# Reading the interface between a minibinder and YyaC

The target is the spore protease YyaC from Paenibacillaceae: MQQLMEQLLTEPIAIQQSIYTQVLQDLQPIAKKGLQKDDIVFVCIGTDRSTGDAFGPIMGTVLQQLSFPYVIGTLAEPCDAYKVEQALQQLPSHKLVIAIDACLGNEKSVGTFIIKEGSIQPGAATGRRLPPVGHYSIAAVINENGPKAYWKIQNTSLFTVLGMVATLRQAVIETWALDKER

The starting binder has 65 residues: MRIDLSDNYVIVAKPVGDEVLILFVRRDDDDDDDDDEYISLRLKKSFAELLIRFVRRHADNFARR

Computed backbone of the complex, before any changes:
Amino acid sequence: MQQLMEQLLTEPIAIQQSIYTQVLQDLQPIAKKGLQKDDIVFVCIGTDRSTGDAFGPIMGTVLQQLSFPYVIGTLAEPCDAYKVEQALQQLPSHKLVIAIDACLGNEKSVGTFIIKEGSIQPGAATGRRLPPVGHYSIAAVINENGPKAYWKIQNTSLFTVLGMVATLRQAVIETWALDKER
Amino acid sequence: MRIDLSDNYVIVAKPVGDEVLILFVRRDDDDDDDDDEYISLRLKKSFAELLIRFVRRHADNFARR
Repeated sequence: MQQLMEQLLTEPIAIQQSIYTQVLQDLQPIAKKGLQKDDIVFVCIGTDRSTGDAFGPIMGTVLQQLSFPYVIGTLAEPCDAYKVEQALQQLPSHKLVIAIDACLGNEKSVGTFIIKEGSIQPGAATGRRLPPVGHYSIAAVINENGPKAYWKIQNTSLFTVLGMVATLRQAVIETWALDKER
Repeated sequence: MRIDLSDNYVIVAKPVGDEVLILFVRRDDDDDDDDDEYISLRLKKSFAELLIRFVRRHADNFARR
């Protein structure tokens, strides 16, 4: 334990390399736009009341630490699916909006990301119909589809959620060349 | 700081300047330290406190999957 802590102080974080590599590749269309941090709004959808819904708020807190100036949804101030539209109305309309949310997928997809051009519908995993958000979306597959989707989201393994946050964090650092800052 | 969530799940946090290195460890049932899985995050102290508080609140869900 102590030796691992000392190693991590001087070395990169250990991450599932195949998933990390895929995330880097999927971020390339956004990266090729050549945007500065202040050109981007991250909308991190979720709550801190359950593990599965917390991916967004935890990721938003990480993005703030990485000095992105426009982040909606953090552990300090979560932005659940119902608050997204109002929160976006407070922002300049010319920014690139990247929506980040948790989702359900097939069993083999748990732990992976769906990153694409296009919006996400907030709260879709719970059957809600809310306005779509984002020019790009990053959906974290935190649990499998199936009966009791609501329960699955609320009882998702925290280790899975935190591992996915670490993976996306490192991919953002590399994509925007932030390693010299942290 | 060390928080034992169960026999197999531990949180360790160490200050690093104005940040905190947080290590989330899942031990293999075989007790082979080489097979331990870990997740680490390095966050500003105020952000780290929020995350640790969240994890402690939801500790029962840490070990699932």

The binder's helix lies against target I58, T61, Q65 and L75, with its far end at the target's D48–T51 loop. The binder's tail runs beside target N155–F159. Its sheet covers target F159, L162 and A166 and also meets the target's N-terminal segment, around M5 and L8.

However believable they look, the structures and outcomes here are all computed, not measured. Each candidate makes one or more swaps in the parent, meaning the best design so far.

## The helix and the neighboring strands

The first candidate is K14→R + R26→Y + H58→T + R64→N. Once these swaps are made, the predicted interaction is severely undermined. Binder H58 hydrogen-bonds to the backbone of target D48 and rests against R49, S50 and T51, whereas the shorter threonine only grazes T51. In the binder's tail, N64 gives up the arginine's hydrogen bonds to target N155 and S157. Binder Y26 still meets target F159, and binder R14 adds a salt bridge to target E6. The losses at 58 and 64 are plausible causes, though their effects cannot be separated.

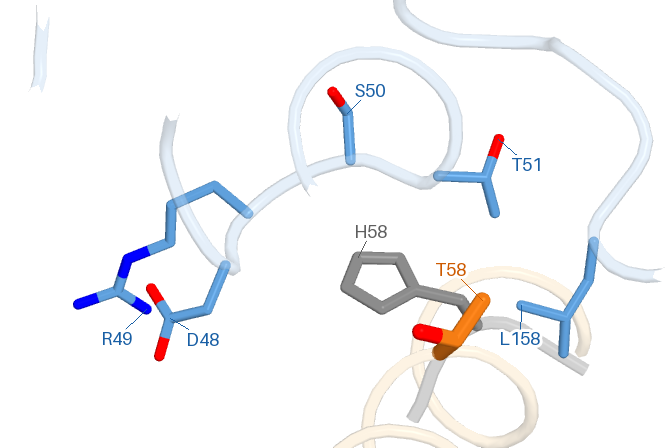
H58→T, with the old side chain in gray, the new one in orange, and target D48, R49, S50, T51 and L158 in blue. The close-ups each come from a single predicted structure, whose polar contacts are dashed; the discussion ignores those that don't recur across predictions.

Relative to the parent, H58→Q alone makes the modelled interaction weaker. Glutamine reaches target T51 but loses R49, S50 and the hydrogen bond to the D48 backbone. Both side chains can donate hydrogen bonds, so shape may be the difference: a flat, rigid ring can present a donor while also lying against the loop.

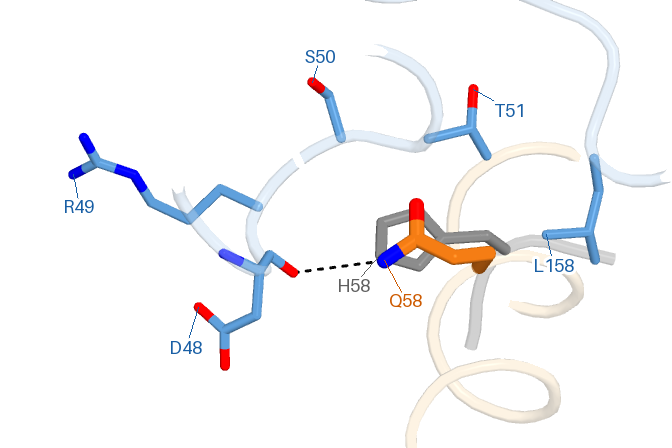
H58→Q beside target D48, R49, S50 and T51.

Per the model, F47→Q probably enhances recognition of the target. Near the start of the binder's helix, phenylalanine lies against a polar patch of target T61, Q64 and Q65. Glutamine keeps T61 and Q65 and adds a hydrogen bond to the T61 backbone. Nearby, binder L41 gains contact with target V165, and binder L43 with target T61 and V62. Removing the ring may let the adjacent strand settle closer. This candidate becomes the parent.

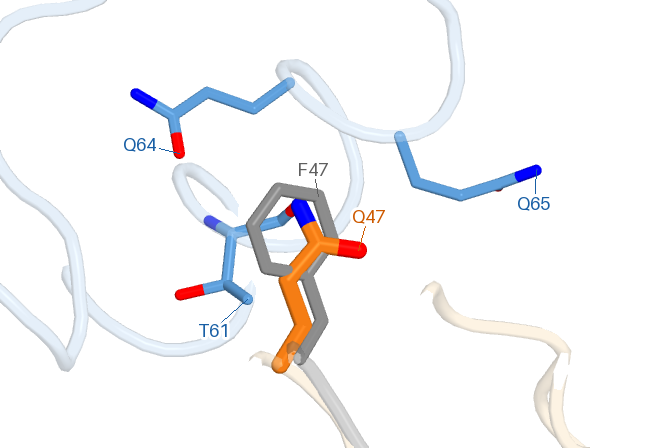
F47→Q beside target T61, Q64 and Q65.

If the binder is given V12→I, it is expected to bind about as well as before. On binder strand 2, valine touches target M1 and M5, while isoleucine finds no lasting partner. This suggests that those contacts contribute little. The parent keeps V12.

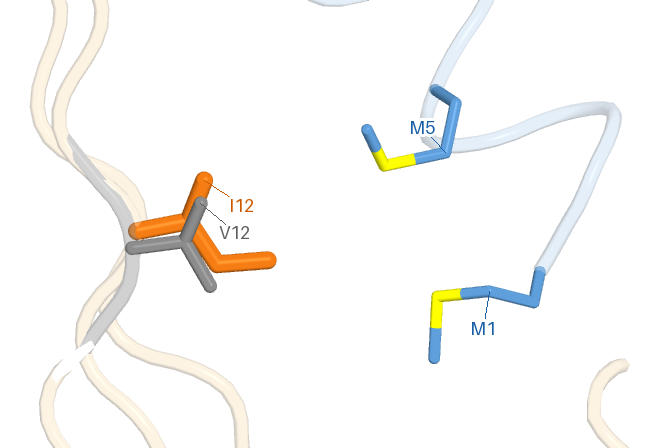
V12→I near target M1 and M5.

With V12→I + V25→I + S40→L + Q47→L, predicted binding stays roughly put. In the binder's sheet, I12 touches target M1, position 25 still only brushes target F159, and position 40 trades target L8 for L9. Binder L47 keeps contact with target T61 and Q65 but cannot make glutamine's hydrogen bond. Unless the other swaps compensate, that bond is dispensable, and the earlier gain may owe more to losing the ring. The parent is unchanged.

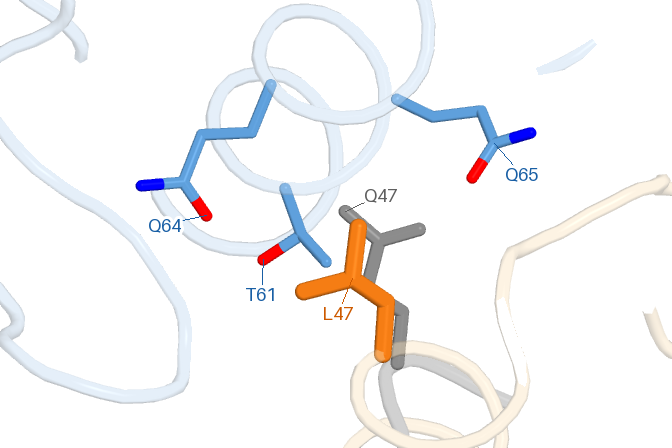
Q47→L beside target T61, Q64 and Q65.

In the S40→L + R42→F + Q47→Y + L50→A variant, the binder's computed hold is much weaker. Tyrosine puts a ring back against target T61, Q64 and Q65, and the contacts of binder L41 with target V165 and binder L43 with target T61 disappear. Binder A50 loses target A76 and scarcely reaches L75, while binder F42 meets target R182. Bulk at 47 is a reasonable suspect, but the same strand contacts vanish harmlessly in the previous candidate, so they cannot alone explain the drop.

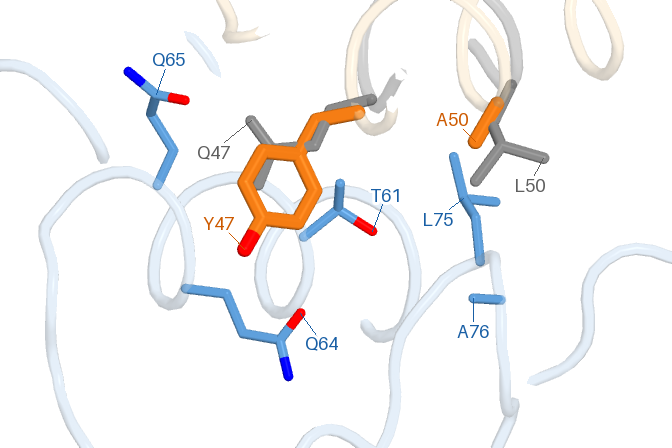
Q47→Y + L50→A with target T61, Q64, Q65, L75 and A76.

## The tail and the face of the sheet

Once R42→L + K44→E + N61→L + F62→A is introduced, the predicted interaction is badly undermined. The variant has no reliable placement, so only the parent's contacts offer clues. There, binder R42 and K44 hardly engage the target. Binder N61 hydrogen-bonds to the backbone of target Q154 and pairs main chain to main chain with L158, and binder F62 covers target L158, F159 and L162. Removing both the amide and the ring may unfasten the tail.

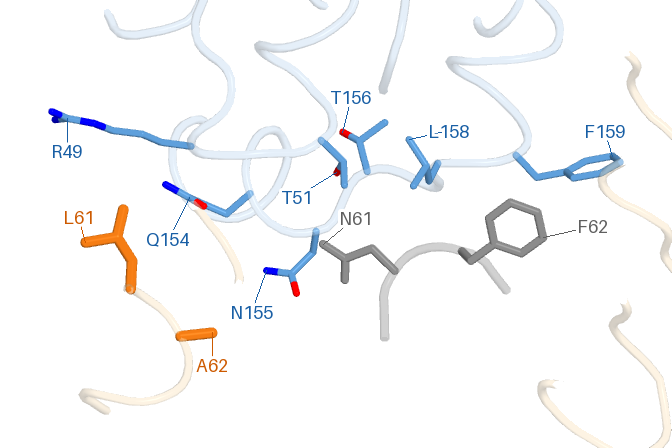
N61→L + F62→A laid onto the parent's pose, near target T51, Q154, N155, L158 and F159.

Compared with the parent, V12→M + K14→W + I39→Y + H58→Y makes the modelled interaction far weaker. Again, no trustworthy arrangement emerges. All four side chains grow, including binder I39, which sits against target F159, L162 and G163, and binder H58, which fits the target's D48 loop. Crowding at either spot is possible, but no single swap can be blamed.

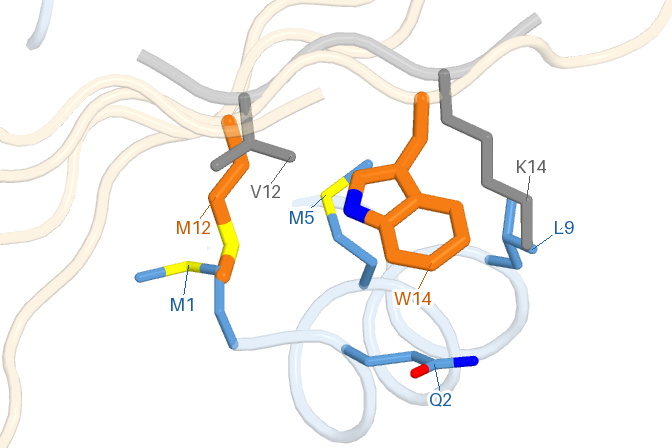
V12→M + K14→W laid onto the parent's pose, near target M1, Q2, M5 and L9.

According to the model, Y38→R probably leaves recognition intact. On binder strand 4, tyrosine touches target L8 and A14. Arginine keeps L8, forms a salt bridge with target E11 and pairs its backbone with A14, while binder V12 and L21 lose target M1 and M5, respectively. New polar bonds need not bring a net gain, since they replace bonds to water. The swap is not kept.

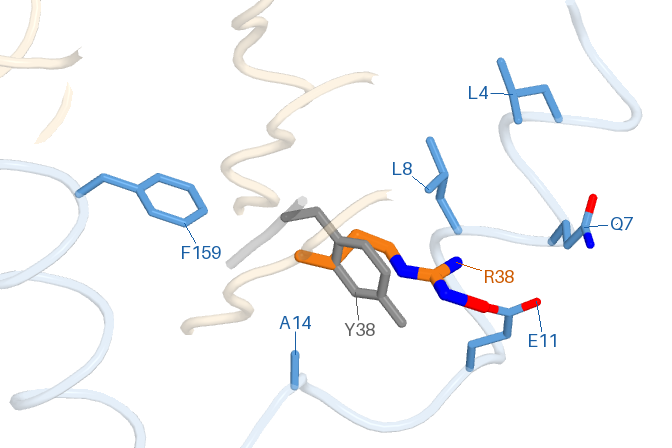
Y38→R among target L4, Q7, L8, E11, A14 and F159.

Given Y38→Q + I39→V + L43→F + N61→L, the binder is expected to bind much worse. Binder V39 retains all of isoleucine's partners, but Q38 loses target L8 and F43 loses target Q65. Binder L61 loses target T51, Q154, N155 and L158, and its neighbor F62 slips off target F159. N61→L has now appeared in two poorly faring candidates, which points toward the asparagine without isolating it.

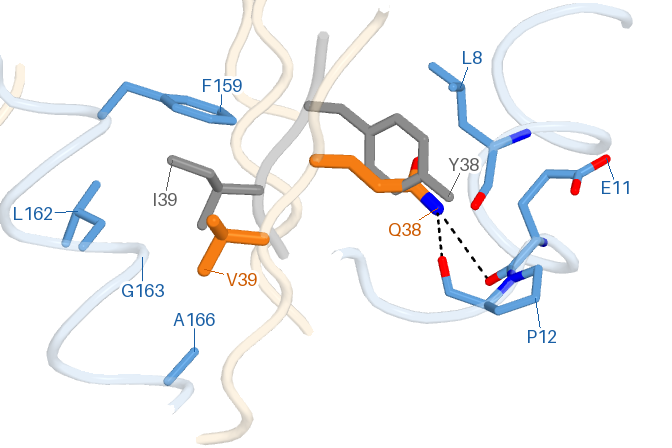
Y38→Q + I39→V with target L8, E11, F159, L162 and G163.

With L23→T + Y38→R + I39→V + A63→G, predicted binding goes up. Binder T23 and R38 let go of the target's N-terminal segment, and binder V12, K14 and L21 lose contacts there too. Binder V39 still fits against target F159, L162 and G163. Binder G63 only skims target S157, but its neighbors gain hydrogen bonds: F62 to the backbone of target F159, and R64 to that of target N155. Glycine's flexibility may help the tail align, although the credit belongs to the group. All four swaps pass into the new parent.

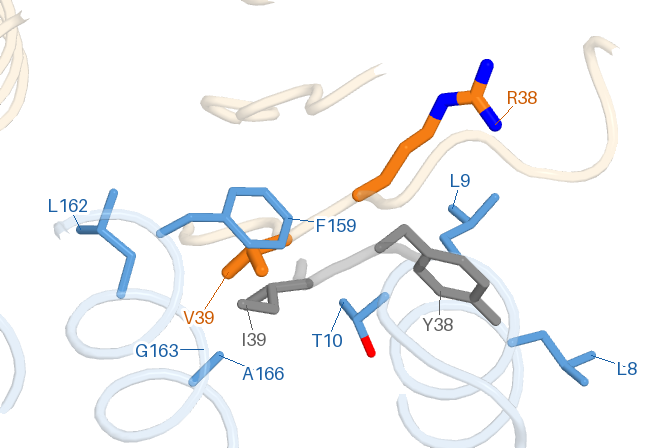
Y38→R + I39→V with target L8, L9, T10, F159, L162 and G163.

In the F62→L variant, the binder's computed hold is weaker. Leucine still touches target L158 but loses both the packing and the backbone hydrogen bond with F159. Binder N61 and R64 also lose some contact with target N155. Being hydrophobic is apparently not enough here, and the broad ring seems to position the surrounding tail.

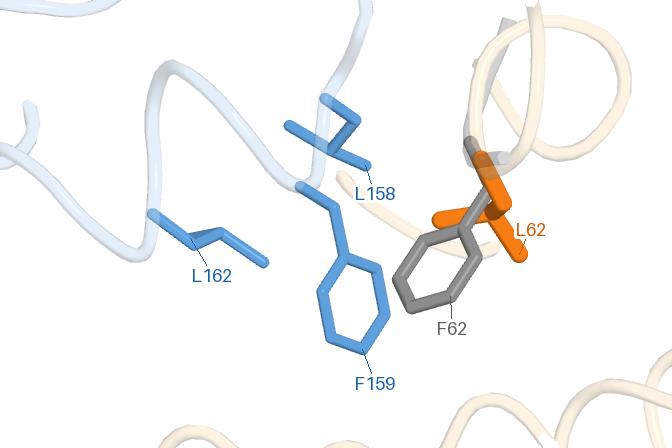
F62→L beside target L158, F159 and L162.

## Where strand 4 meets the helix

Once F24→L + R26→F + R38→V + L50→Q is in place, the predicted interaction is sharply undermined. The local contacts do not explain this well. Binder L24 and F26 keep their predecessors' partners, V38 pairs with the backbone of target A14, and Q50 adds a hydrogen bond to the backbone of target A76. Elsewhere, binder Q47 and N61 lose their bonds to target T61 and Q154, perhaps reflecting a subtle shift in seating.

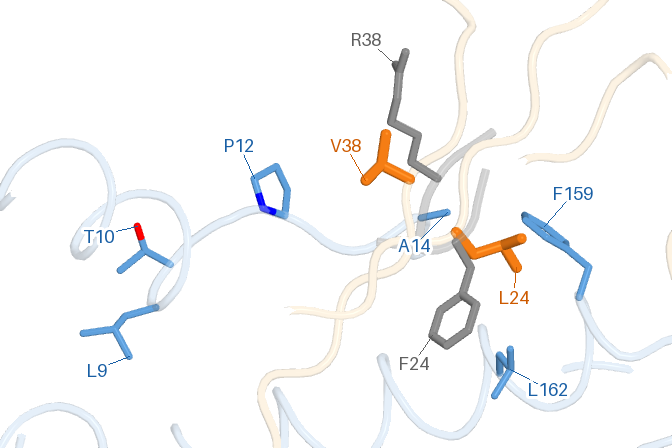
F24→L + R38→V with target P12, A14, F159 and L162.

Relative to the parent, R38→I + R42→D + L51→V + R57→L makes the modelled interaction much weaker. Binder D42 exchanges a like-charge encounter with target R182 for a salt bridge to K180, and binder I38 touches target L8. In the helix, however, binder L57 forfeits the salt bridge and hydrogen bond to target D48, and binder V51 withdraws from target I58, L75 and L162. These losses probably outweigh the improved charge pairing at the edge.

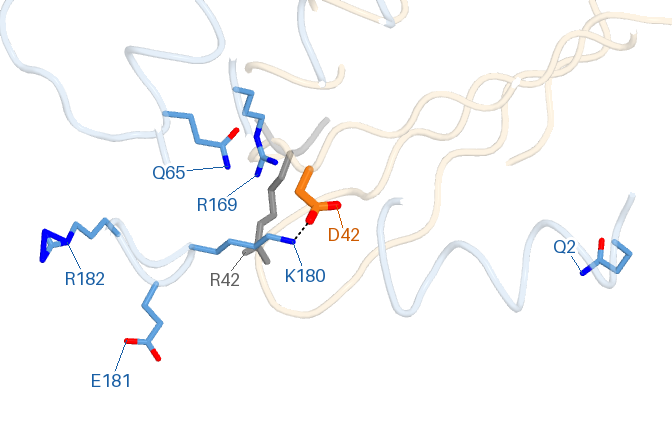
R42→D near target Q65, R169, K180, E181 and R182.

Per the model, R38→Q + L41→D + R42→F + L43→V probably impairs recognition severely. The variant's position is too uncertain for its contacts to be read. In the parent, binder L41 lies against target V165 and A166, and binder L43 against target T61, V62 and Q65. A carboxylate on that nonpolar patch would be costly to strip of water, and valine at 43 may lack the necessary reach.

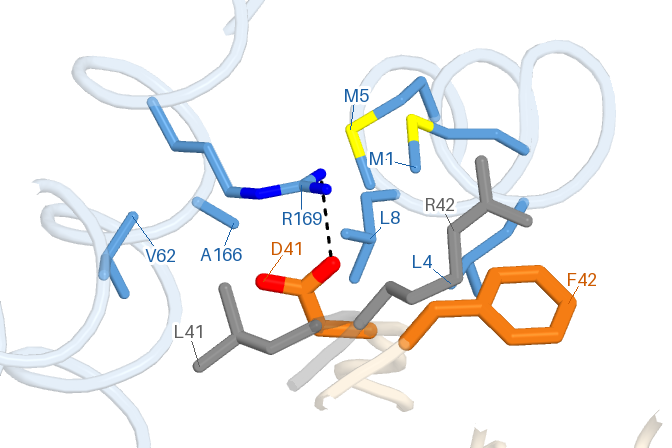
L41→D + R42→F with target M5, L8, V62, A166 and R169.

If the binder receives F24→W + R38→Y + V39→H + S40→A, it is expected to bind far worse. No dependable complex is predicted. Binder F24 and V39 both meet target L162 in the parent, and V39 also lies over target G163, where the absence of a side chain allows a close approach. Larger rings could prop the sheet away from this helix, a reading consistent with the earlier candidate containing I39→Y.

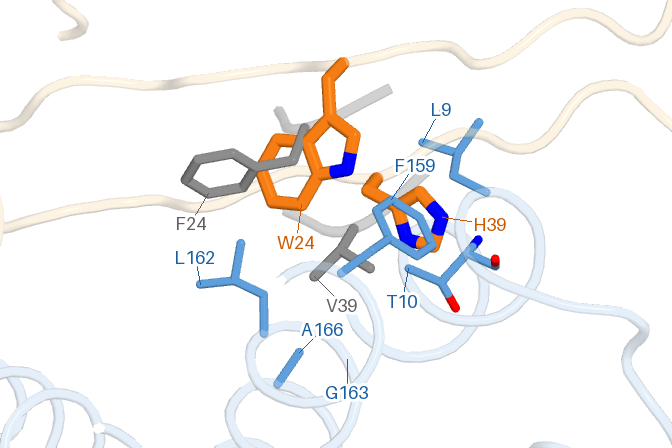
F24→W + V39→H laid onto the parent's pose, near target F159, L162, G163 and A166.

With E37→D + L43→M + L50→V + F62→R, predicted binding goes down steeply. Every swap sheds contact: binder D37 nearly leaves target F159, M43 keeps only target Q65, and V50 loses target A76. Binder R62 finds no stable partner where phenylalanine covers target L158 and F159. Since even leucine is a setback at 62, a charged residue there probably accounts for part of the fall.

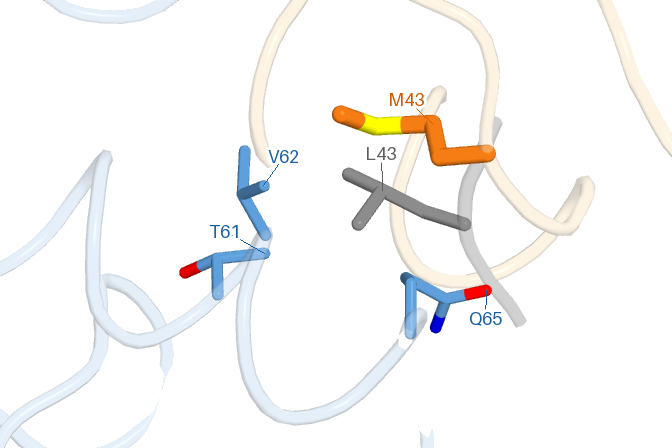
L43→M beside target T61, V62 and Q65.

In the L50→A variant, the binder's computed hold is essentially unchanged. Alanine gives up target A76 and most of its contact with L75, and binder Q47 loses its hydrogen bond to target T61. Neither interaction appears essential. This suggests that the earlier combinations that shrink position 50 suffer mainly from their other swaps, although effects need not add up simply. The parent keeps L50.

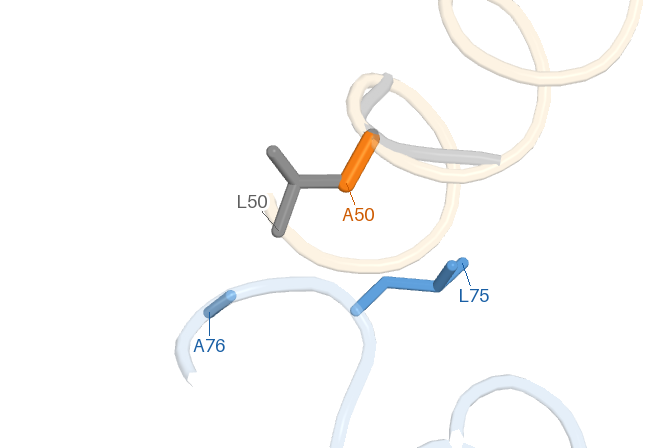
L50→A beside target L75 and A76.

## The interface as a whole

The best design carries L23→T + Y38→R + I39→V + F47→Q + A63→G. It is predicted to bind far better than the starting design, and its interface is modelled with confidence.

Its sequence is: MRIDLSDNYVIVAKPVGDEVLITFVRRDDDDDDDDDERVSLRLKKSQAELLIRFVRRHADNFGRR

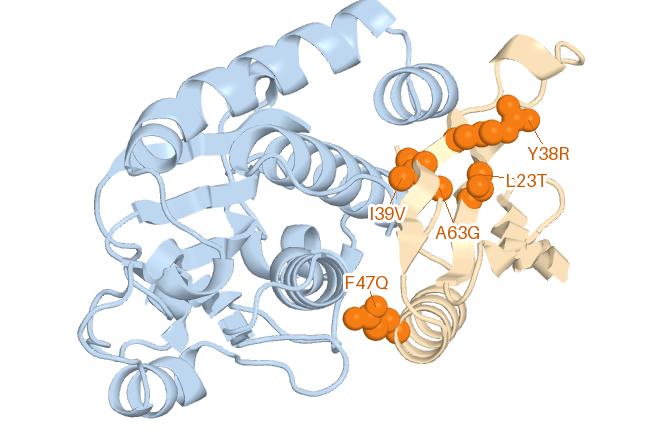
The final complex, with the target in pale blue, the binder in pale orange and the side chains that differ from the start as orange spheres.

Along the binder's helix, the predictions favor histidine at 58 against the target's D48–T51 loop and a nonaromatic residue, such as glutamine, at 47 beside target T61 and Q65. Single swaps support both choices. Combined swaps also suggest keeping binder R57 for target D48 and binder L51 for target I58, L75 and L162. Binder F54 and V55 add hydrophobic contact but remain untested.

In the tail, the predictions favor phenylalanine at 62 over target L158 and F159. Less directly, they support the hydrogen-bonding residues N61 and R64, with glycine at 63. On the sheet, they lean toward a compact hydrophobic residue at 39 over target G163, and leucines at 41 and 43 against target V165 and V62.

Binder position 50 tolerates alanine, 38 accepts tyrosine or arginine, and contacts with the target's N-terminal segment appear expendable. The predictions disfavor replacing the rings of binder H58 and F62 and, with less certainty, placing rings at 39 or 47, a charge at 41, or leucine at 57 or 61.